# Design review: an antibody Fv against 2,4-dihydroxyhept-2-ene-1,7-dioic acid aldolase

The target is 2,4-dihydroxyhept-2-ene-1,7-dioic acid aldolase from Alphaproteobacteria.

Target sequence: MQEATTHFATDDGQKYLTQLCKHFAHKIDVEQTGDRAELRFSCGTGYLQATPDGLSIRARSPGEADLDDTKSVIESHLLRFAFREEPGSLHWQAAG

Starting Fv, numbered sequentially along each chain: VH: EVQLVQSGAEVKKPGESLKISCKGSGYTFTDHWIGWVRQMPGKGLEWMGIINPRNSDTRYSPSFQGQVTISADKSITTAYLQWSSLKASDTAMYYCARIQYPYVFLYWGQGTLVTVSS VL: DIVMTQTPLSSPVTLGQPASISCRSSQSVEYEFDDIYLSWLQQRPGQPPRLLIYDASNRASGVPDRFSGSGAGTDFTLKISRVEAEDVGVYYCMQELQFPLTFGGGTKVEIK

The two are predicted to dock like this:
């Protein structure tokens, strides 16, 4: 399993967490418990945590190509929902 | 306030080289791609290419591949569009734009008019 | 390449009346998870383009609510509910699904 992490700084972390969960809820397996969520894509799983200073994300996949896909689908939708904040690209770090 | 400020209008002769600039301010320059768009007199918009200033990853429209060079200098937050040998058909307005993910052109420069005539 | 075709080429409109602009793509500009990769731009005379609509229907910041976008697949529409003098200009659709990024040919809105 390979992993990568990132953090999106925002005052609206919980709002985006909820929006992501709602958007994917009938498309993939989504589990949300308060300020935490799991988004289970075919290419991998995103683990999301809303905090007061933003949204922390951990992507986990079987291989490097699947991990890139998992990062991409999460990032693309988060940045779409946060369009009005004019976010830049996320900075992902390899875990380990 | 995000701003993209382009270099001034140019009057050139065929065969001359040219490098025009697009300076970004009010944001983290390396966090956003910059695109270049051509508009020939009386014509529509044409996508020329984009660059990621963080790593210089550059993508060209097939129509412009080999015809221009797109580059960036992140130390002075500036993107460039460059010709080694201008043609009269390069007469146009050239815009830079800051891309909002995925490829939405959210902020635009004021344009640089390039006139190429003998 | 995805070809973007706009109609009409010119739309003369009486002040206060609606205008409707069509954009058709040669292939779908939708991709995974119902995402739509279509934008509308406005170019007033002598000015750079300005983003009006992204994701087919979302107004950019500062765009009046008289502008609305709709559509899916290959067929998209921009509507101006009540045209004002400041709305004179050329409107372009643009697809962002695949390279090369491509624009429609433009629709000129003018006051008659």
């Amino acid at each position: 399993m390979q992993e990568a992490t990132t953090h999106f700084a925002t005052d609206d972390g919980q709002k985006y967490l909820t929006q992501l969960c709602k958007h994917f809820a009938h498309k993939i397996d989504v589990e949300q418990t308060g300020d935490r969520a799991e988004l289970r894509f075919s290419c991998g799983t995103g683990y999301l945590q809303a905090t007061p200073d933003g949204l922390s994300i951990r992507a986990r996949s079987p291989g490097e190509a699947d991990l890139d896909d998992t990062k991409s689908v999460i990032e693309s939708h988060l940045l779409r929902f946060a369009f009005r904040e004019e976010p830049g690209s996320l900075h992902w770090q390899a875990a380990g | 306030e995000v701003q993209l400020v382009q270099s001034g209008a140019e009057v050139k002769k065929p065969g001359e080289s040219l490098k025009i600039s697009c300076k970004g301010s009010g944001y983290t320059f390396t966090d956003h791609w910059i695109g270049w768009v051509r508009q020939m007199p009386g014509k529509g918009l044409e996508w020329m290419g984009i660059i990621n200033p963080r790593n210089s990853d550059t993508r060209y429209s097939p129509s412009f591949q080999g015809q221009v060079t797109i580059s960036a200098d992140k130390s002075i937050t500036t993107a460039y569009l460059q010709w080694s040998s201008l043609k009269a058909s390069d007469t146009a307005m050239y815009y830079c734009a800051r891309i909002q993910y995925p490829y939405v052109f959210l902020y635009w420069g004021q344009g640089t008019l390039v006139t190429v005539s003998s | 390449d995805i070809v973007m075709t706009q109609t009409p080429l010119s739309s003369p409109v009486t002040l206060g009346q609606p205008a409707s602009i069509s954009c058709r793509s040669s292939q779908s500009v939708e991709y995974e998870f119902d995402d739509i990769y279509l934008s509308w731009l406005q170019q007033r005379p002598g000015q750079p383009p300005r983003l009006l609509i992204y994701d087919a229907s979302n107004r950019a910041s500062g765009v009046p609510d008289r502008f609305s976008g709709s559509g899916a697949g290959t067929d998209f529409t921009l509507k101006i509910s009540r045209v004002e003098a400041e709305d004179v200009g050329v409107y372009y659709c643009m697809q962002e699904l695949q390279f090369p990024l491509t624009f429609g040919g433009g629709t000129k809105v003018e006051i008659k």

All structures and outcomes here are computed predictions, and none has been checked by experiment.

## The CDR-H3 and CDR-L1 contact patches

In this binder, VH H32F/Q100K/L106S is predicted to reduce binding sharply. In the starting design, VH H32 rests on target G88, VH Q100 and L106 lie against target F83 and E86, and Q100 hydrogen-bonds to the backbone of target P87. The mutant cannot be placed reliably on the target. Poorer cover for F83 is a plausible cause, but no edit can be singled out, and the starting design remains the incumbent.

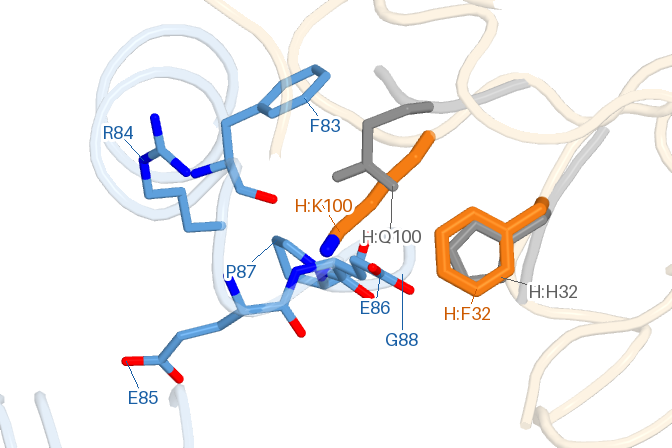
VH Q100K and H32F are overlaid on the earlier pose near target F83, E86 and G88, with old side chains gray, new ones orange and target residues blue. These views use one predicted model apiece and draw its polar contacts as dashes; the text goes by what most predictions agree on, which may be fewer bonds.

Versus the incumbent, VL D34W is predicted to bind far worse. The aspartate only grazes target K27, and the mutant has no dependable pose. So light a contact explains little, though a small acid may suit the neighboring lysine better than a bulky indole does.

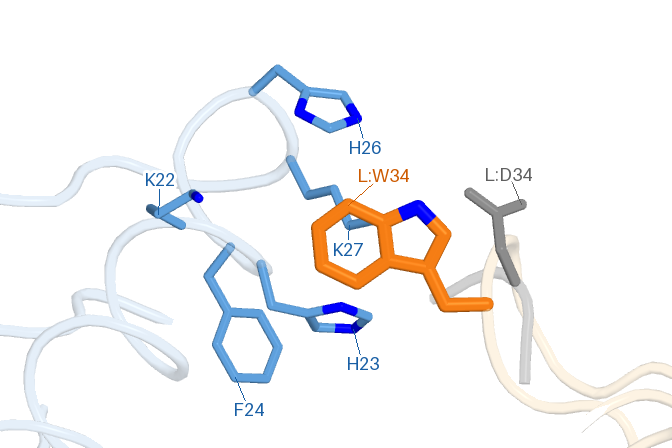
VL D34W is overlaid on the earlier pose beside target H23, H26 and K27.

Think of VH H32L with VL F33Q/D35R as a large downgrade to predicted binding. Besides the VH H32 contact with target G88, this changes VL F33, which nestles among target F24, K27, F41, V73 and H77, and VL D35, which hydrogen-bonds to target H77 and forms a salt bridge with R80. The new pose is uncertain. Glutamine may fit the largely hydrophobic pocket poorly, and arginine may repel R80.

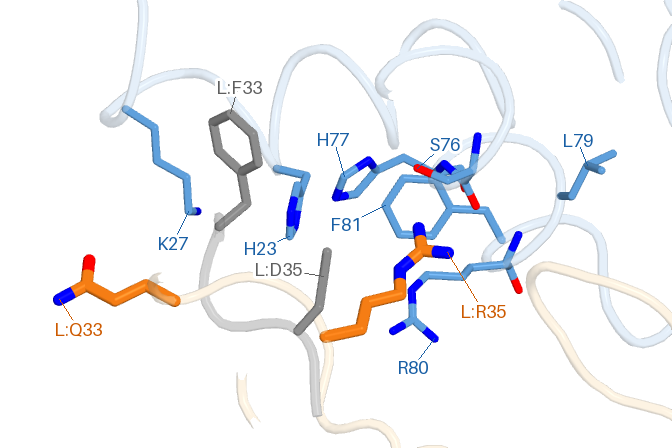
VL F33Q and D35R are overlaid on the earlier pose near target K27, H77 and R80.

With the incumbent as the baseline, VH T28S/Q100N/L106N lowers predicted affinity for the target. VH T28 has no consistent contact, whereas the other two positions meet target F83 and E86. No reliable pose emerges. Asparagine may be too short at 100 to reach the target P87 backbone, or too polar at 106 to replace leucine against F83.

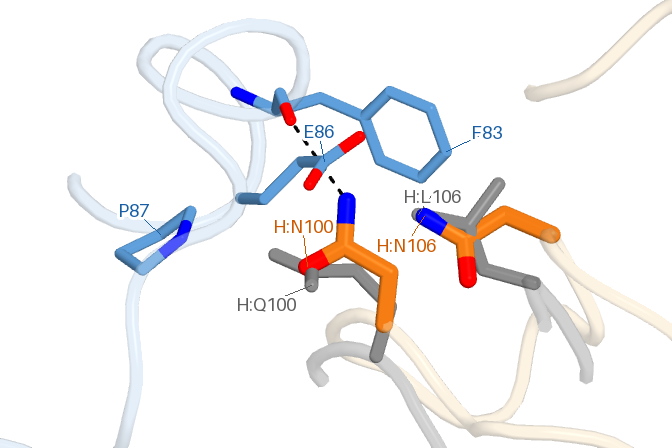
VH Q100N and L106N appear with target F83, E86 and P87.

## Around the aromatic pocket and the target helix

In this binder, VL F33Y does not appreciably alter predicted binding. Tyrosine keeps the contacts with target F24, K27, F41, V73 and H77, and its backbone gains a hydrogen bond to target H23. The pocket appears to accept either ring, and the incumbent stays.

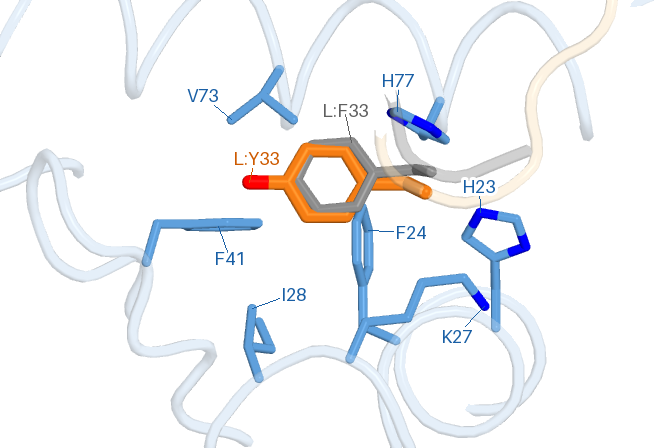
VL F33Y sits among target H23, F24, K27, F41, V73 and H77.

Versus the incumbent, VH Q100Y/Y101V with VL D35Q is expected to bind much worse. The original residues span the site: VH Q100 meets target F83, E86 and P87, VH Y101 lies on target S76 and L79, and VL D35 pairs with target H77 and R80. Without a trustworthy pose, extra bulk at 100, the missing ring at 101 and the lost charge at 35 all remain possible causes.

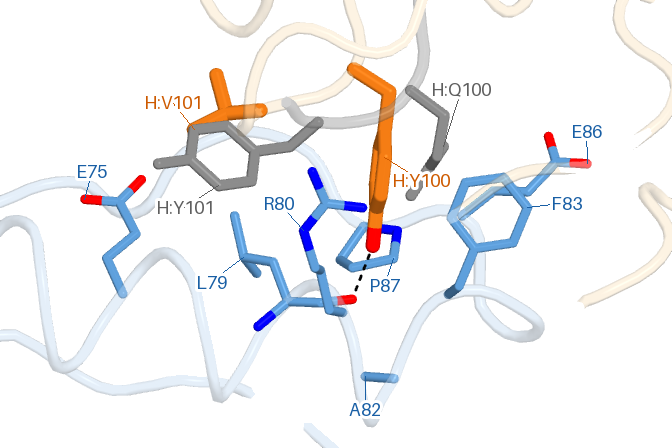
VH Q100Y and Y101V are shown with target L79, F83, E86 and P87.

Think of VH I99A with VL F33Y/I36V as a large upgrade to predicted binding. VL Y33 again bonds through its backbone to target H23 and now also touches I28. Where VL I36 only brushes target R80, the V36 backbone hydrogen-bonds to it. VH R54 gains a hydrogen bond to target S89, while VH R98 loses its salt bridge to target E86.

VH position 99 makes no lasting contact in either form. Since F33Y alone is neutral, the smaller side chains may help the loops settle, though neither is tested alone. This mutant becomes the incumbent, with all three edits carried forward.

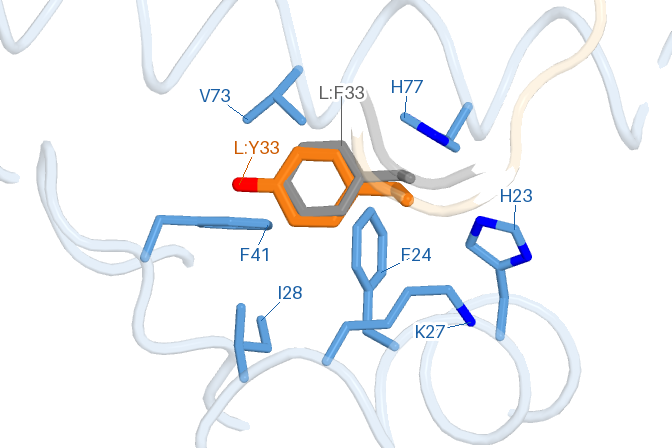
VL F33Y is drawn with target H23, F24, I28, F41 and H77.

## The VH rim and the CDR-L1 loop

With the new incumbent as the baseline, VH H32N greatly lowers predicted affinity. Asparagine gives up the histidine's contact with target G88, and VH R54 loses both its hydrogen bond and its packing with target H91. The ring may help hold this edge of the binder against the target loop.

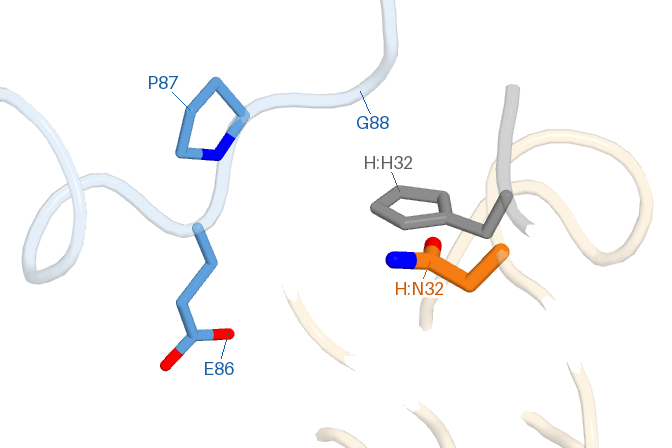
VH H32N is shown near target E86, P87 and G88.

In this binder, VH R54G/Y101T with VL D35Y strongly reduces computed binding. Glycine removes the VH R54 hydrogen bonds to target S89, H91 and the L90 backbone. VH T101 keeps target L79 but loses S76. VL Y35 still lies against target H77 and R80, with its hydrogen bond moving from H77 to R80. The shortened VH side chains could explain the drop, but the tyrosine may contribute too.

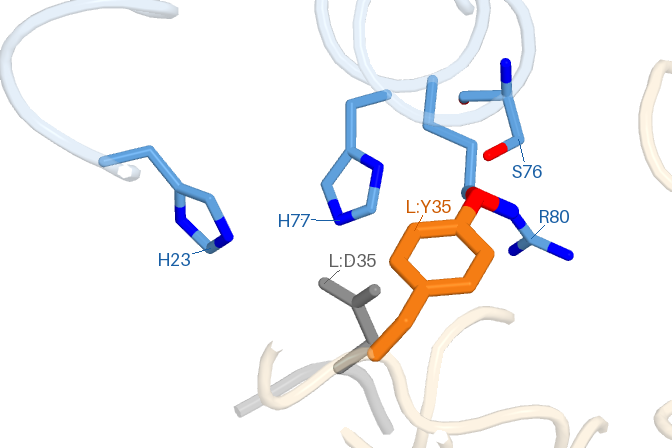
VL D35Y appears beside target H23, S76, H77 and R80.

Versus the incumbent, VL Y31G is predicted to bind far better. Neither residue has a persistent target contact. Elsewhere, VH R54 loses a hydrogen bond to target S89 and VL D35 stops packing against target R80, so the contacts do not explain the gain. Glycine may let CDR-L1 adopt a more favorable shape. The edit is carried forward into a new incumbent.

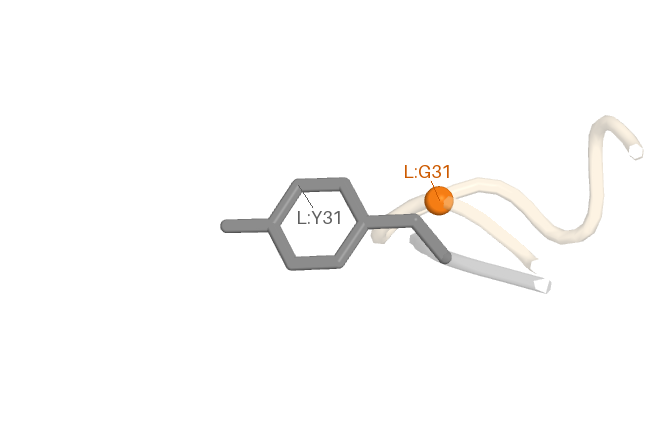
VL Y31G is shown with no target residue near enough to draw.

## The F83 patch and its neighboring loop

Think of VH Q100W as a major downgrade to modelled binding. Tryptophan still covers target F83 and E86 but loses the hydrogen bond to the P87 backbone. VH V104 also leaves target F83 and VL V36 loses its bond to target R80, although VL Y33 picks up target I28. This single edit suggests that glutamine's reach and polar tip matter, which fits the losses in mutants carrying lysine, asparagine or tyrosine here.

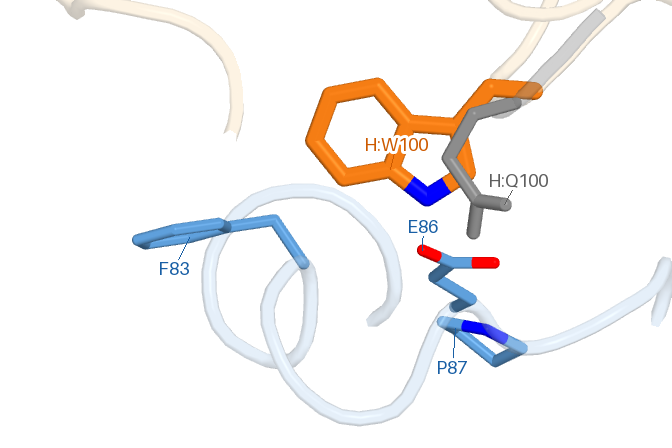
VH Q100W is drawn against target F83, E86 and P87.

With the incumbent as the baseline, VL Y33G/Y54Q/S61G lowers predicted affinity steeply. VL G33 vacates the aromatic pocket and only skims target H23 and K27. VL Q54 still meets target F83, and position 61 remains in marginal contact with target R84. VH Q100, V104 and L106 all lose F83, and a restored salt bridge from VL D35 to target R80 does not compensate. The loss of either ring could be responsible.

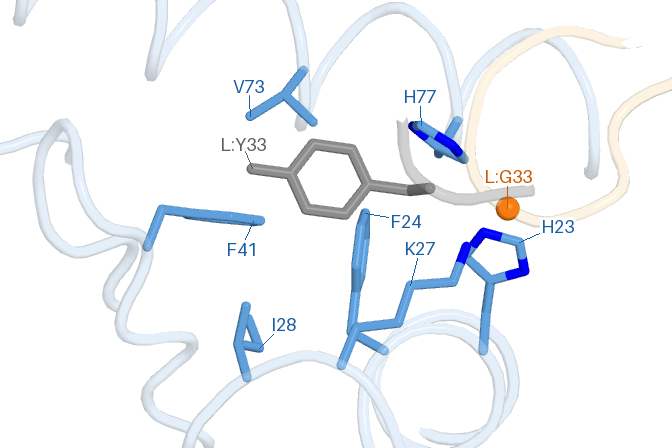
VL Y33G is shown with target F24, K27, F41, V73 and H77.

In this binder, VH H32K is predicted to reduce binding. Lysine trades the contact with target G88 for a hydrogen bond to the E86 backbone, and VH R98 regains its salt bridge to target E86. Meanwhile, VH D31 loses its hydrogen bonds to target S89 and H91. As with asparagine, replacing histidine seems to loosen a neighbor's hold on this loop.

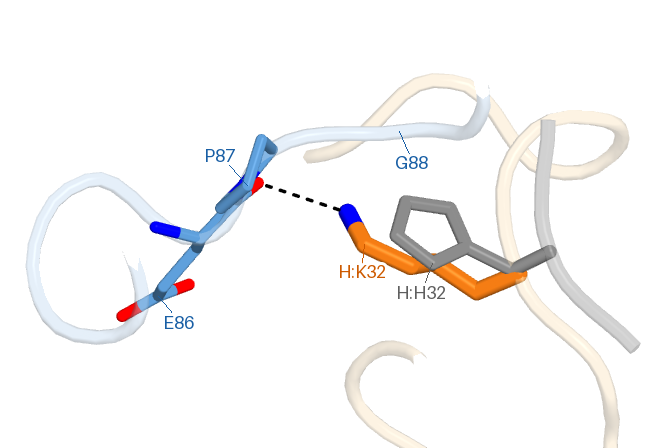
VH H32K appears alongside target E86, P87 and G88.

## Along the helix from S72 to R84

Versus the incumbent, VH P102K with VL Y33F/V36I is predicted to bind about equally well. VH K102 exchanges proline's contact with target R80 for a hydrogen bond to S72. VL F33 stays in the pocket but loses target H77, and both VL positions keep their backbone hydrogen bonds. VL D34 gains a bond to target H26 and stops packing against K27.

Undoing the two VL edits at no evident cost hints that VH I99A matters in the earlier gain, although P102K could mask a loss. The incumbent stays.

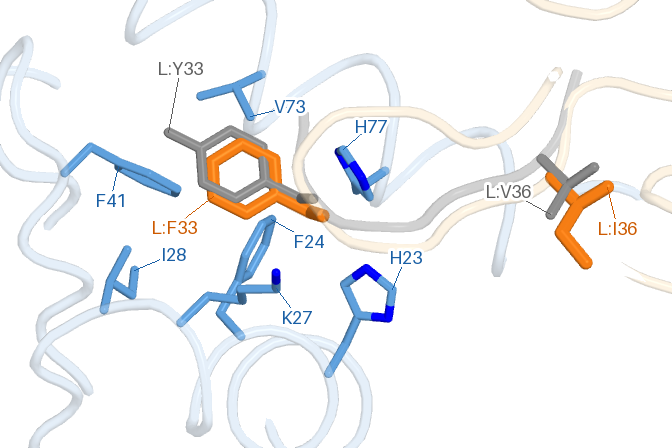
VL Y33F and V36I are shown with target H23, F24, K27, F41 and H77.

Think of VL S61E as a neutral edit for predicted binding. Glutamate turns a glancing contact with target R84 into a salt bridge. The pairing may only repay the cost of taking both charges out of water, and the edit is not kept.

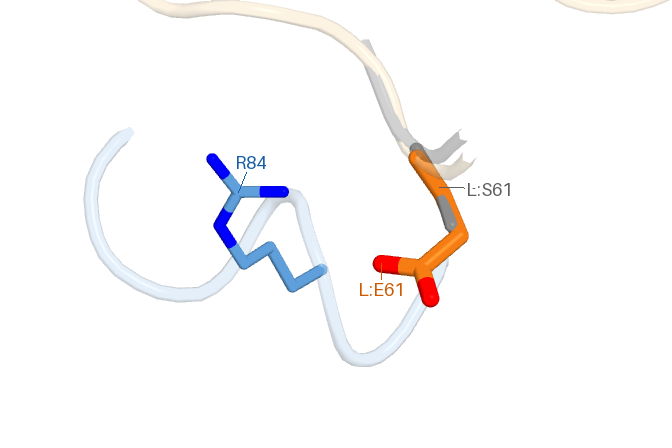
VL S61E is drawn beside target R84.

## The whole interface

The best design carries VH I99A and VL Y31G/F33Y/I36V. It has a confidently modelled interface and is predicted to bind far better than the start.

Final Fv: VH: EVQLVQSGAEVKKPGESLKISCKGSGYTFTDHWIGWVRQMPGKGLEWMGIINPRNSDTRYSPSFQGQVTISADKSITTAYLQWSSLKASDTAMYYCARAQYPYVFLYWGQGTLVTVSS VL: DIVMTQTPLSSPVTLGQPASISCRSSQSVEGEYDDVYLSWLQQRPGQPPRLLIYDASNRASGVPDRFSGSGAGTDFTLKISRVEAEDVGVYYCMQELQFPLTFGGGTKVEIK

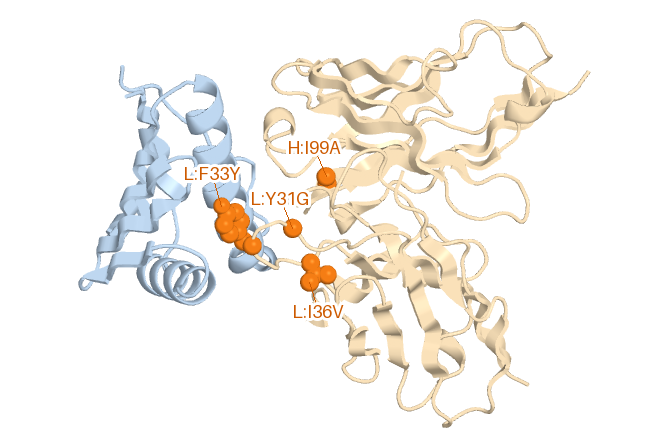
The final complex shows the target in pale blue, the binder in pale orange and side chains that differ from the start as orange spheres.

On VL, the predictions favor phenylalanine or tyrosine at 33, filling the pocket around target F24, F41 and V73. They favor keeping VL D34 beside target K27 and, on evidence from combined edits only, VL D35 beside target H77. VL Y37 and D55 engage target R80 but are untested.

Around target F83, the favored designs keep a hydrophobic surface made of VH V104 and L106 with VL L51 and Y54. Glutamine at VH 100 adds a hydrogen bond to the target P87 backbone, and histidine at VH 32 appears to support VH D31 and R54 along target S89 to H91. Keeping VH R54, and the VH Y101 ring on target S76 and L79, also looks prudent, though neither is tested alone.

The predictions disfavor tryptophan at VH 100 or VL 34, replacing VH H32, and combinations that strip rings or acids from the contact surface. An added salt bridge or hydrogen bond is no assurance of improvement. Both large predicted gains include a smaller residue at a loop position without stable target contact: glycine at VL 31 on its own, and alanine at VH 99 as part of a combination.